# Editing a minibinder against a bacterial transcription initiation protein

The binder covered a patch where a β-sheet of the target, a bacterial transcription initiation protein, met the neighboring helices. The strands offered glycines and hydrophobic side chains, while the surrounding helices and loops added methionines, a histidine, acidic residues and exposed backbone.

Target sequence: MTKYLISFPSAAMQVPANEMEAVSEDSHAAIRQAKEAGVYVFGGGIDESVPPVLVSADGTTAQGGYPWAPPINGGFAVFEVPTREEAIAWAARLARACRCDQELRVFGFDPES

Starting binder: MILTYEEAKKEIKDLVKDHGLNSFMYYILFQQLAKQIKKAKTKEEREEASKAFLKILEKAKKQ

A model of the two together, with the target as the first chain:
Amino acid sequence: MTKYLISFPSAAMQVPANEMEAVSEDSHAAIRQAKEAGVYVFGGGIDESVPPVLVSADGTTAQGGYPWAPPINGGFAVFEVPTREEAIAWAARLARACRCDQELRVFGFDPES
Amino acid sequence: MILTYEEAKKEIKDLVKDHGLNSFMYYILFQQLAKQIKKAKTKEEREEASKAFLKILEKAKKQ
């Protein structure tokens, strides 16, 4: 069993307003199916109304993320499946449901996680 | 029936406060539609985005 990150940035979703209800139904159905199959770990959308901060070791904050890195936004989900082929299949289901390509990344194994 | 961007943001905040967001997709969808409301160039575009927002919001409140 290996954990995978399936994500897309906000700009990748280019759905007209009159199609958005269908996207809502399809995407919620895909997540429900993943939960029923026991492969869904967690997921969420980044709240863009709350600006990111950099937090230092002493707890002080600076507004914004690292300026040299692309902003992090959009949707993120963690799935746990036996094979990369299964992870690709779930990512494809999400791509169809969300109407945009999904980025697939693999987490390295860490027994302390 | 036609929302301003500020009204859409308030609805998202109130939904989270009152009901929580039980699915990660609702937050993504509401933020996308709020941006469409903000960018709308015509009354028709704003009304279409507002209608979709309110339909999805109604479903989210019933969970």

The binder laid its second helix and the preceding loop across this patch, with its third helix along one edge. All structures and outcomes here were computed, not measured at the bench. Each variant was compared with the baseline, the best design up to that point, and edits always name binder residues.

## 1. F24E + Y27N + L29F + L33Q

In simulations of the complex, F24E + Y27N + L29F + L33Q bound far less favorably than the baseline. Binder F24 had rested against target I31 and the sheet, Y27 had hydrogen-bonded to target D47, and L29 and L33 had covered target M20. The variant could not be placed reliably. Burying a carboxylate at 24 was probably costly, though any of the edits may have contributed.

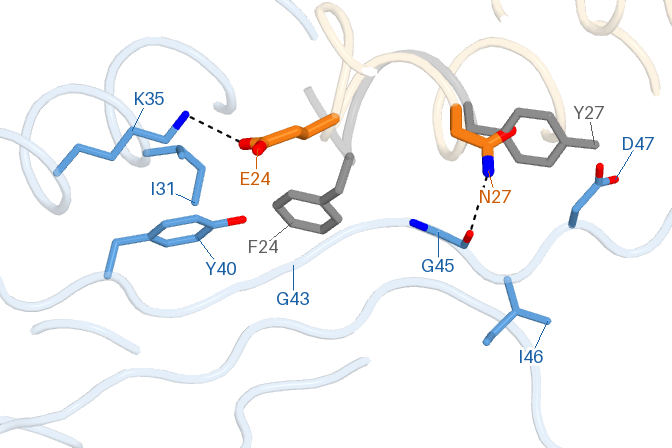
F24E and Y27N near target I31, G45 and D47, with old side chains gray, new ones orange and target residues blue. Dashes in these pictures mark polar contacts in a single prediction; the description keeps to bonds found in a majority of the models.

## 2. I28K + L33N

By the model's reckoning, I28K + L33N made a much weaker binder. On the second helix, I28 had contacted target F8, M13 and nearby glycines, and L33 had met target A17 and M20. No dependable binding mode emerged, perhaps because these nonpolar surfaces could not repay lysine or asparagine for shedding water.

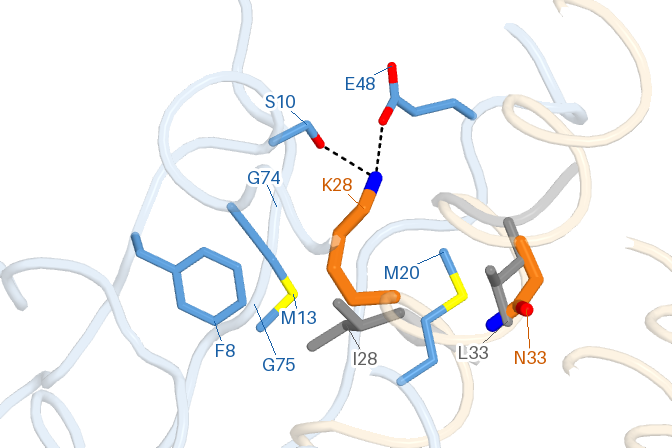
I28K and L33N with target F8, M13 and M20.

## 3. I28P + Q32N

I28P + Q32N was likely an improvement, and became the baseline. Proline kept the contact with target F8 while giving up others made by isoleucine. The shorter amide at 32 hydrogen-bonded to the backbone of target M13 instead of S10 and touched target M20. Binder F24 also reached target L94, so the smaller side chains may have let the helix settle differently.

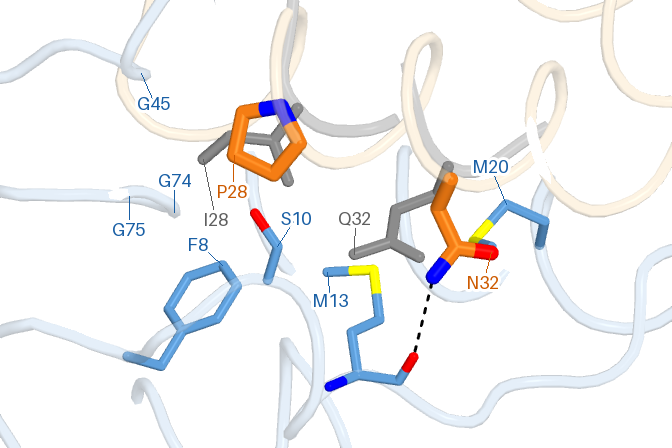
I28P and Q32N with target F8, S10, M13 and M20.

## 4. F24Q + L33A + K35L

Modelled binding was far less favorable with F24Q + L33A + K35L, and the binder's position was uncertain. The edits removed the ring from a pocket lined by target F8, I31, F76 and L94, shortened the side chain facing target M20, and took away the salt-bridge partner of target E48. Each was a plausible cost.

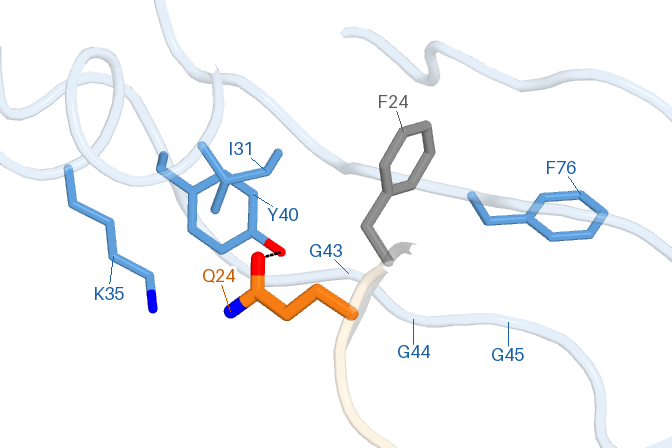
F24Q near target I31, G44 and F76.

## 5. F24M + Y27L + Q36R

The model judged F24M + Y27L + Q36R about as good a binder as the baseline, which stayed. Methionine reached the same pocket residues as phenylalanine, suggesting that a flexible hydrophobe could stand in for the ring. Binder L27 still lay against target G45 and D47, without tyrosine's hydrogen bond, and R36 bonded to the target backbone at M13 and V15 instead of V15 and A17.

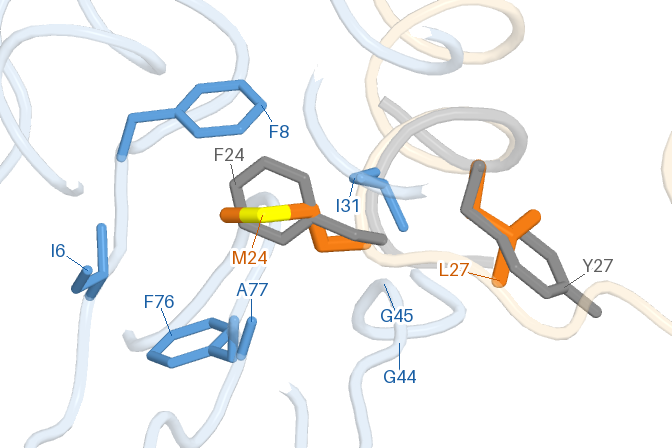
F24M and Y27L with target F8, I31, G45 and F76.

## 6. F24W + Y27F + K55R + K59Q

F24W + Y27F + K55R + K59Q was likely a wash and was not kept. Tryptophan touched more of the pocket, and its backbone hydrogen-bonded to target G45. Meanwhile, binder F27 lacked the hydroxyl that had bonded to target D47, R55 stayed against target E21, and Q59 traded salt bridges with target E21 and E25 for hydrogen bonds to E21 and S24. Gains and losses may have cancelled.

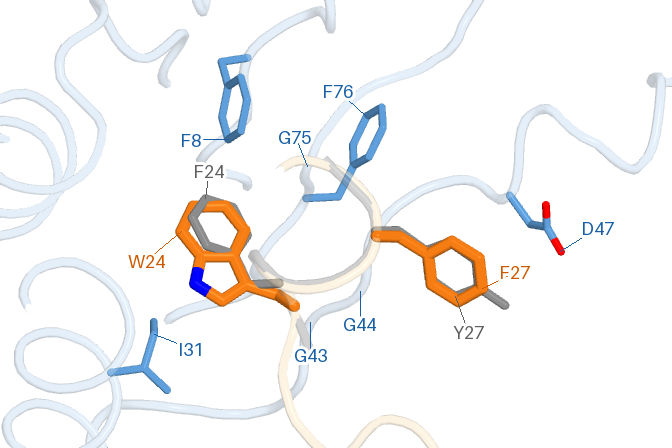
F24W and Y27F with target F8, I31, D47 and F76.

## 7. L29M + L33T + E48S + I56L

In simulations, L29M + L33T + E48S + I56L bound far less favorably, with no reliable placement. Binder L29, L33 and I56 had converged on target M20 from the second and third helices, while binder E48 had touched target N18. Reshaping that hydrophobic cluster, which included adding a small polar threonine, may have spoiled its fit.

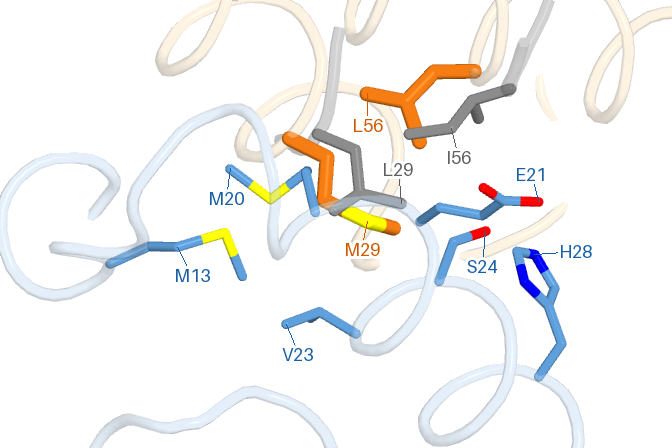
L29M and I56L around target M20, E21 and S24.

## 8. Y5E + L29I

By the model's reckoning, Y5E + L29I made a stronger binder, and both edits were carried forward. Position 5, on the first helix, had no persistent target contact before or after. Binder I29 touched target M20 and S24, as leucine had, but missed M13 in this prediction. The contacts did not explain the gain.

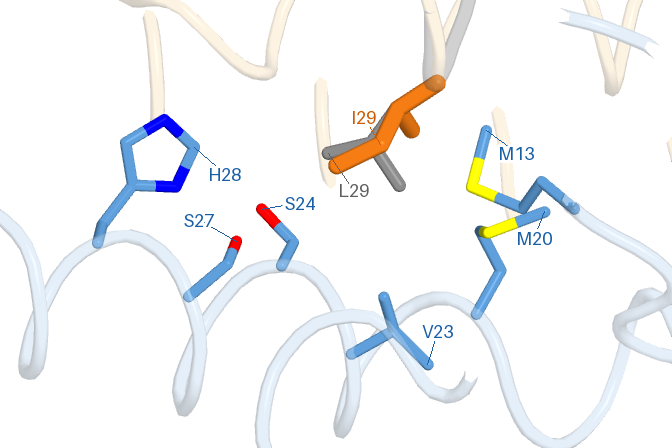
L29I facing target M13, M20 and S24.

## 9. M25A + Y26D

M25A + Y26D likely made little difference, so the baseline stood. Early in the second helix, alanine kept target F8 but lost methionine's reach to M13, S27 and C98. Aspartate replaced tyrosine's packing against target H28 with a hydrogen bond, while binder S23 lost its own bond to that histidine. A long side chain at 25 appeared dispensable in this pairing.

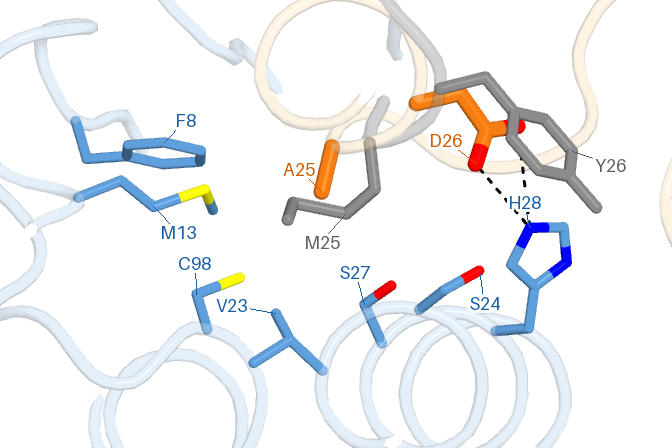
M25A and Y26D with target F8, S27, H28 and C98.

## 10. N22G + M25A + Y26D + Y27L

The modelled complex was more favorable with N22G + M25A + Y26D + Y27L, which became the baseline. Binder A25 and D26 again met target F8 and H28, respectively, and L27 lay against target G45 and D47. In the binder's loop, G22 only grazed the target, but S23 moved its hydrogen bond from target H28 to S27. Glycine may have eased that adjustment. The other edits had all appeared in neutral variants, but N22G was never tested alone.

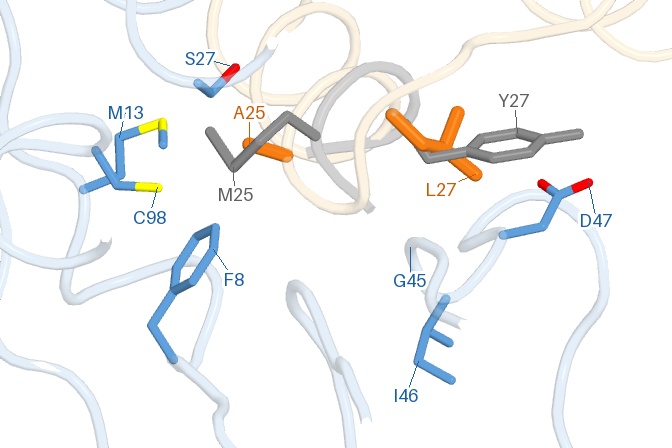
M25A and Y27L with target F8, S27, G45 and D47.

## 11. F24L + D26E + I29V + A52L

The model rated F24L + D26E + I29V + A52L a much weaker binder. Binder L24 stayed in the pocket but no longer reached target G43 and G44, E26 bonded to target S24 instead of H28, and V29 lost target S24. The bulkier L52 added contact with target N18, while binder Q36 lost its bond to target A17. A looser pocket fit and crowding at the edge could both have mattered.

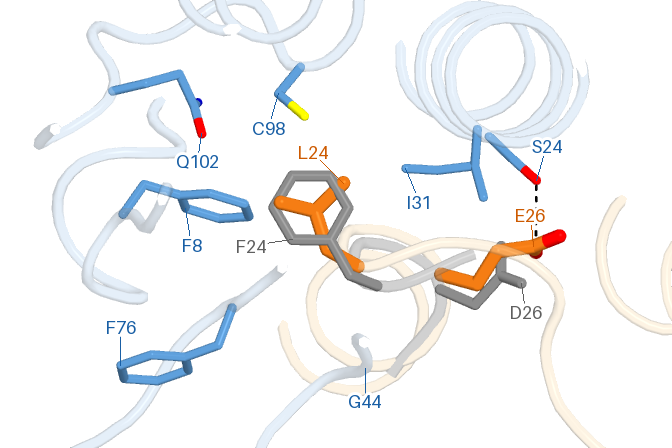
F24L and D26E with target F8, S24, I31 and G44.

## 12. S23A + L27Y + I29M

S23A + L27Y + I29M was likely a large setback. Alanine could not keep serine's hydrogen bond to target S27, while methionine kept isoleucine's partners. Tyrosine added bonds to target D47 and the backbone of target E48 and S49, but binder F24, P28 and Q31 lost contacts with target G43, G45 and I46, respectively. The new bonds may have come at the expense of close seating on the sheet.

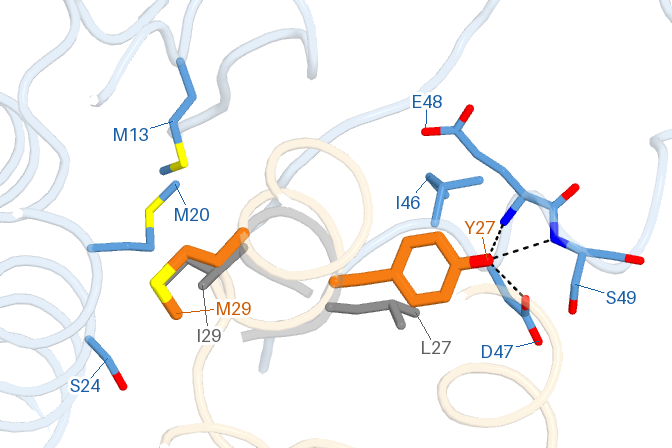
I29M and L27Y with target M20, D47, E48 and S49.

## 13. F24D + Q31A + L33A + A49Q

In simulations, F24D + Q31A + L33A + A49Q bound far less favorably, and no trustworthy arrangement was found. Binder A49 had only brushed the target. The likelier costs were offering a charge to the hydrophobic pocket, removing the amide that bonded to the backbone of target I46 and E48, and uncovering target M20.

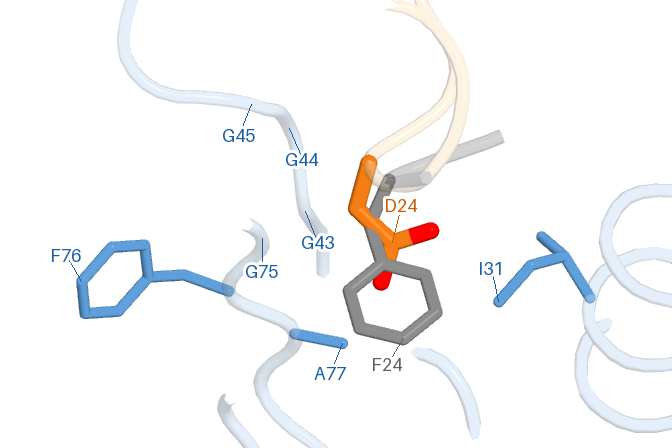
F24D near target I31, G44, F76 and A77.

## 14. A25K + Q36K + Q63I

By the model's reckoning, A25K + Q36K + Q63I made a far weaker binder. Binder K25 lay against target S27 and H28 instead of F8, and binder S23 lost its hold on both, as though displaced. The loop gained backbone bonds to target G45, but F24 left target I31. Binder K36 kept the hydrogen bond to target V15 and lost that to A17, while the terminal I63 made no lasting contact.

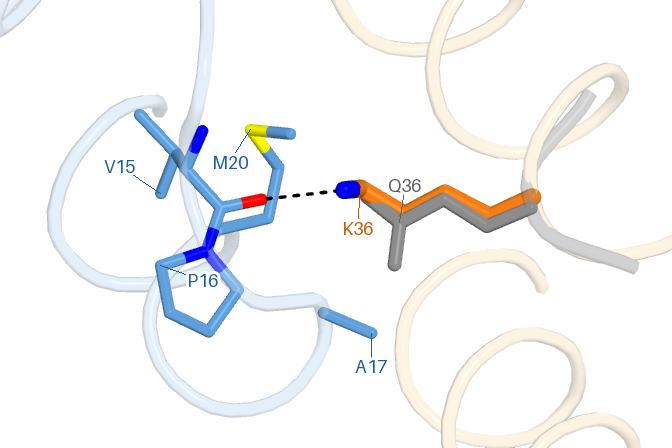
Q36K beside target V15, P16 and A17.

## 15. L21N + A49F

L21N + A49F was likely a setback. The backbone hydrogen bond from binder position 21 to target H28 disappeared, as did the bond from binder S23 to target S27. On the third helix, F49 met target A17, but binder E48 lost target N18. The added packing apparently did not offset these losses.

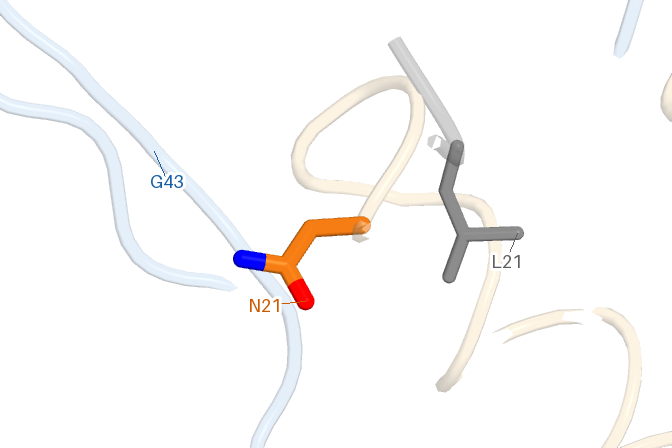
L21N near target G43, with the old binder laid onto the new pose.

## 16. G22T + K55R + L57A

Computed binding was more favorable with G22T + K55R + L57A, and the edits were kept. Threonine gave the loop a new hydrogen bond to target H28. Binder R55 stayed against target E21 without lysine's salt bridge, and position 57 had no regular target contact either way. The new bond was the most visible explanation, though no variant isolated it.

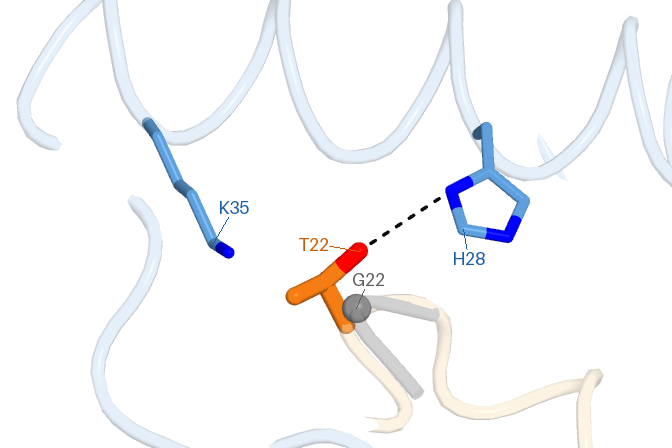
G22T beside target H28 and K35.

## The best design and what this target wants

Variant 16 was the best overall, predicted to bind far better than the start, with a confidently modelled interface. It carried Y5E + N22T + M25A + Y26D + Y27L + I28P + L29I + Q32N + K55R + L57A.

Final binder: MILTEEEAKKEIKDLVKDHGLTSFADLPIFQNLAKQIKKAKTKEEREEASKAFLRIAEKAKKQ

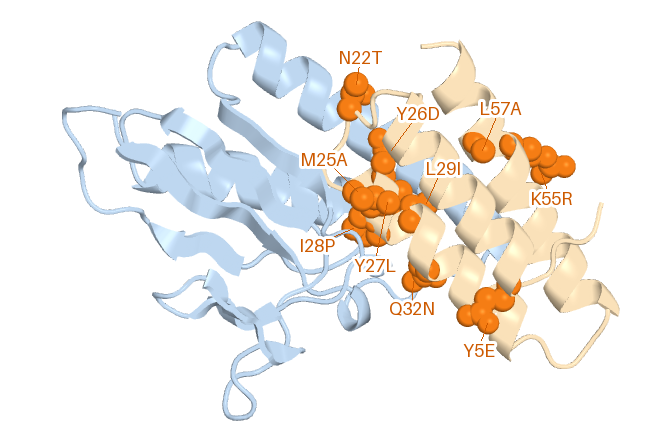
The whole final complex, with the target pale blue, the binder pale orange and side chains that differ from the start as orange spheres.

The predictions favored a large hydrophobe at binder position 24, in the pocket formed by target F8, I31, F76, L94 and the sheet glycines. Phenylalanine persisted, methionine and tryptophan were tolerated, and variants with leucine or polar residues there fared much worse. Beside it, the favored design had compact A25 and P28 over target F8, leucine at 27 against target G45 and D47, and I29, L33 and I56 around target M20. Every variant replacing binder L33 lost its reliable placement, though always alongside other edits.

Around this hydrophobic center, the predictions favored short polar side chains: binder T22, S23 and D26 for target S27 and H28. The binder's amides Q31, N32 and Q36 satisfied exposed target backbone, and its K35 and K59 paired with target acids. Since edits always came in groups, these preferences remain inferences. The predictions argued against charge at 24, 25 or 28, against a small or polar residue at 33, and against adding peripheral contacts at the cost of the loop's fit.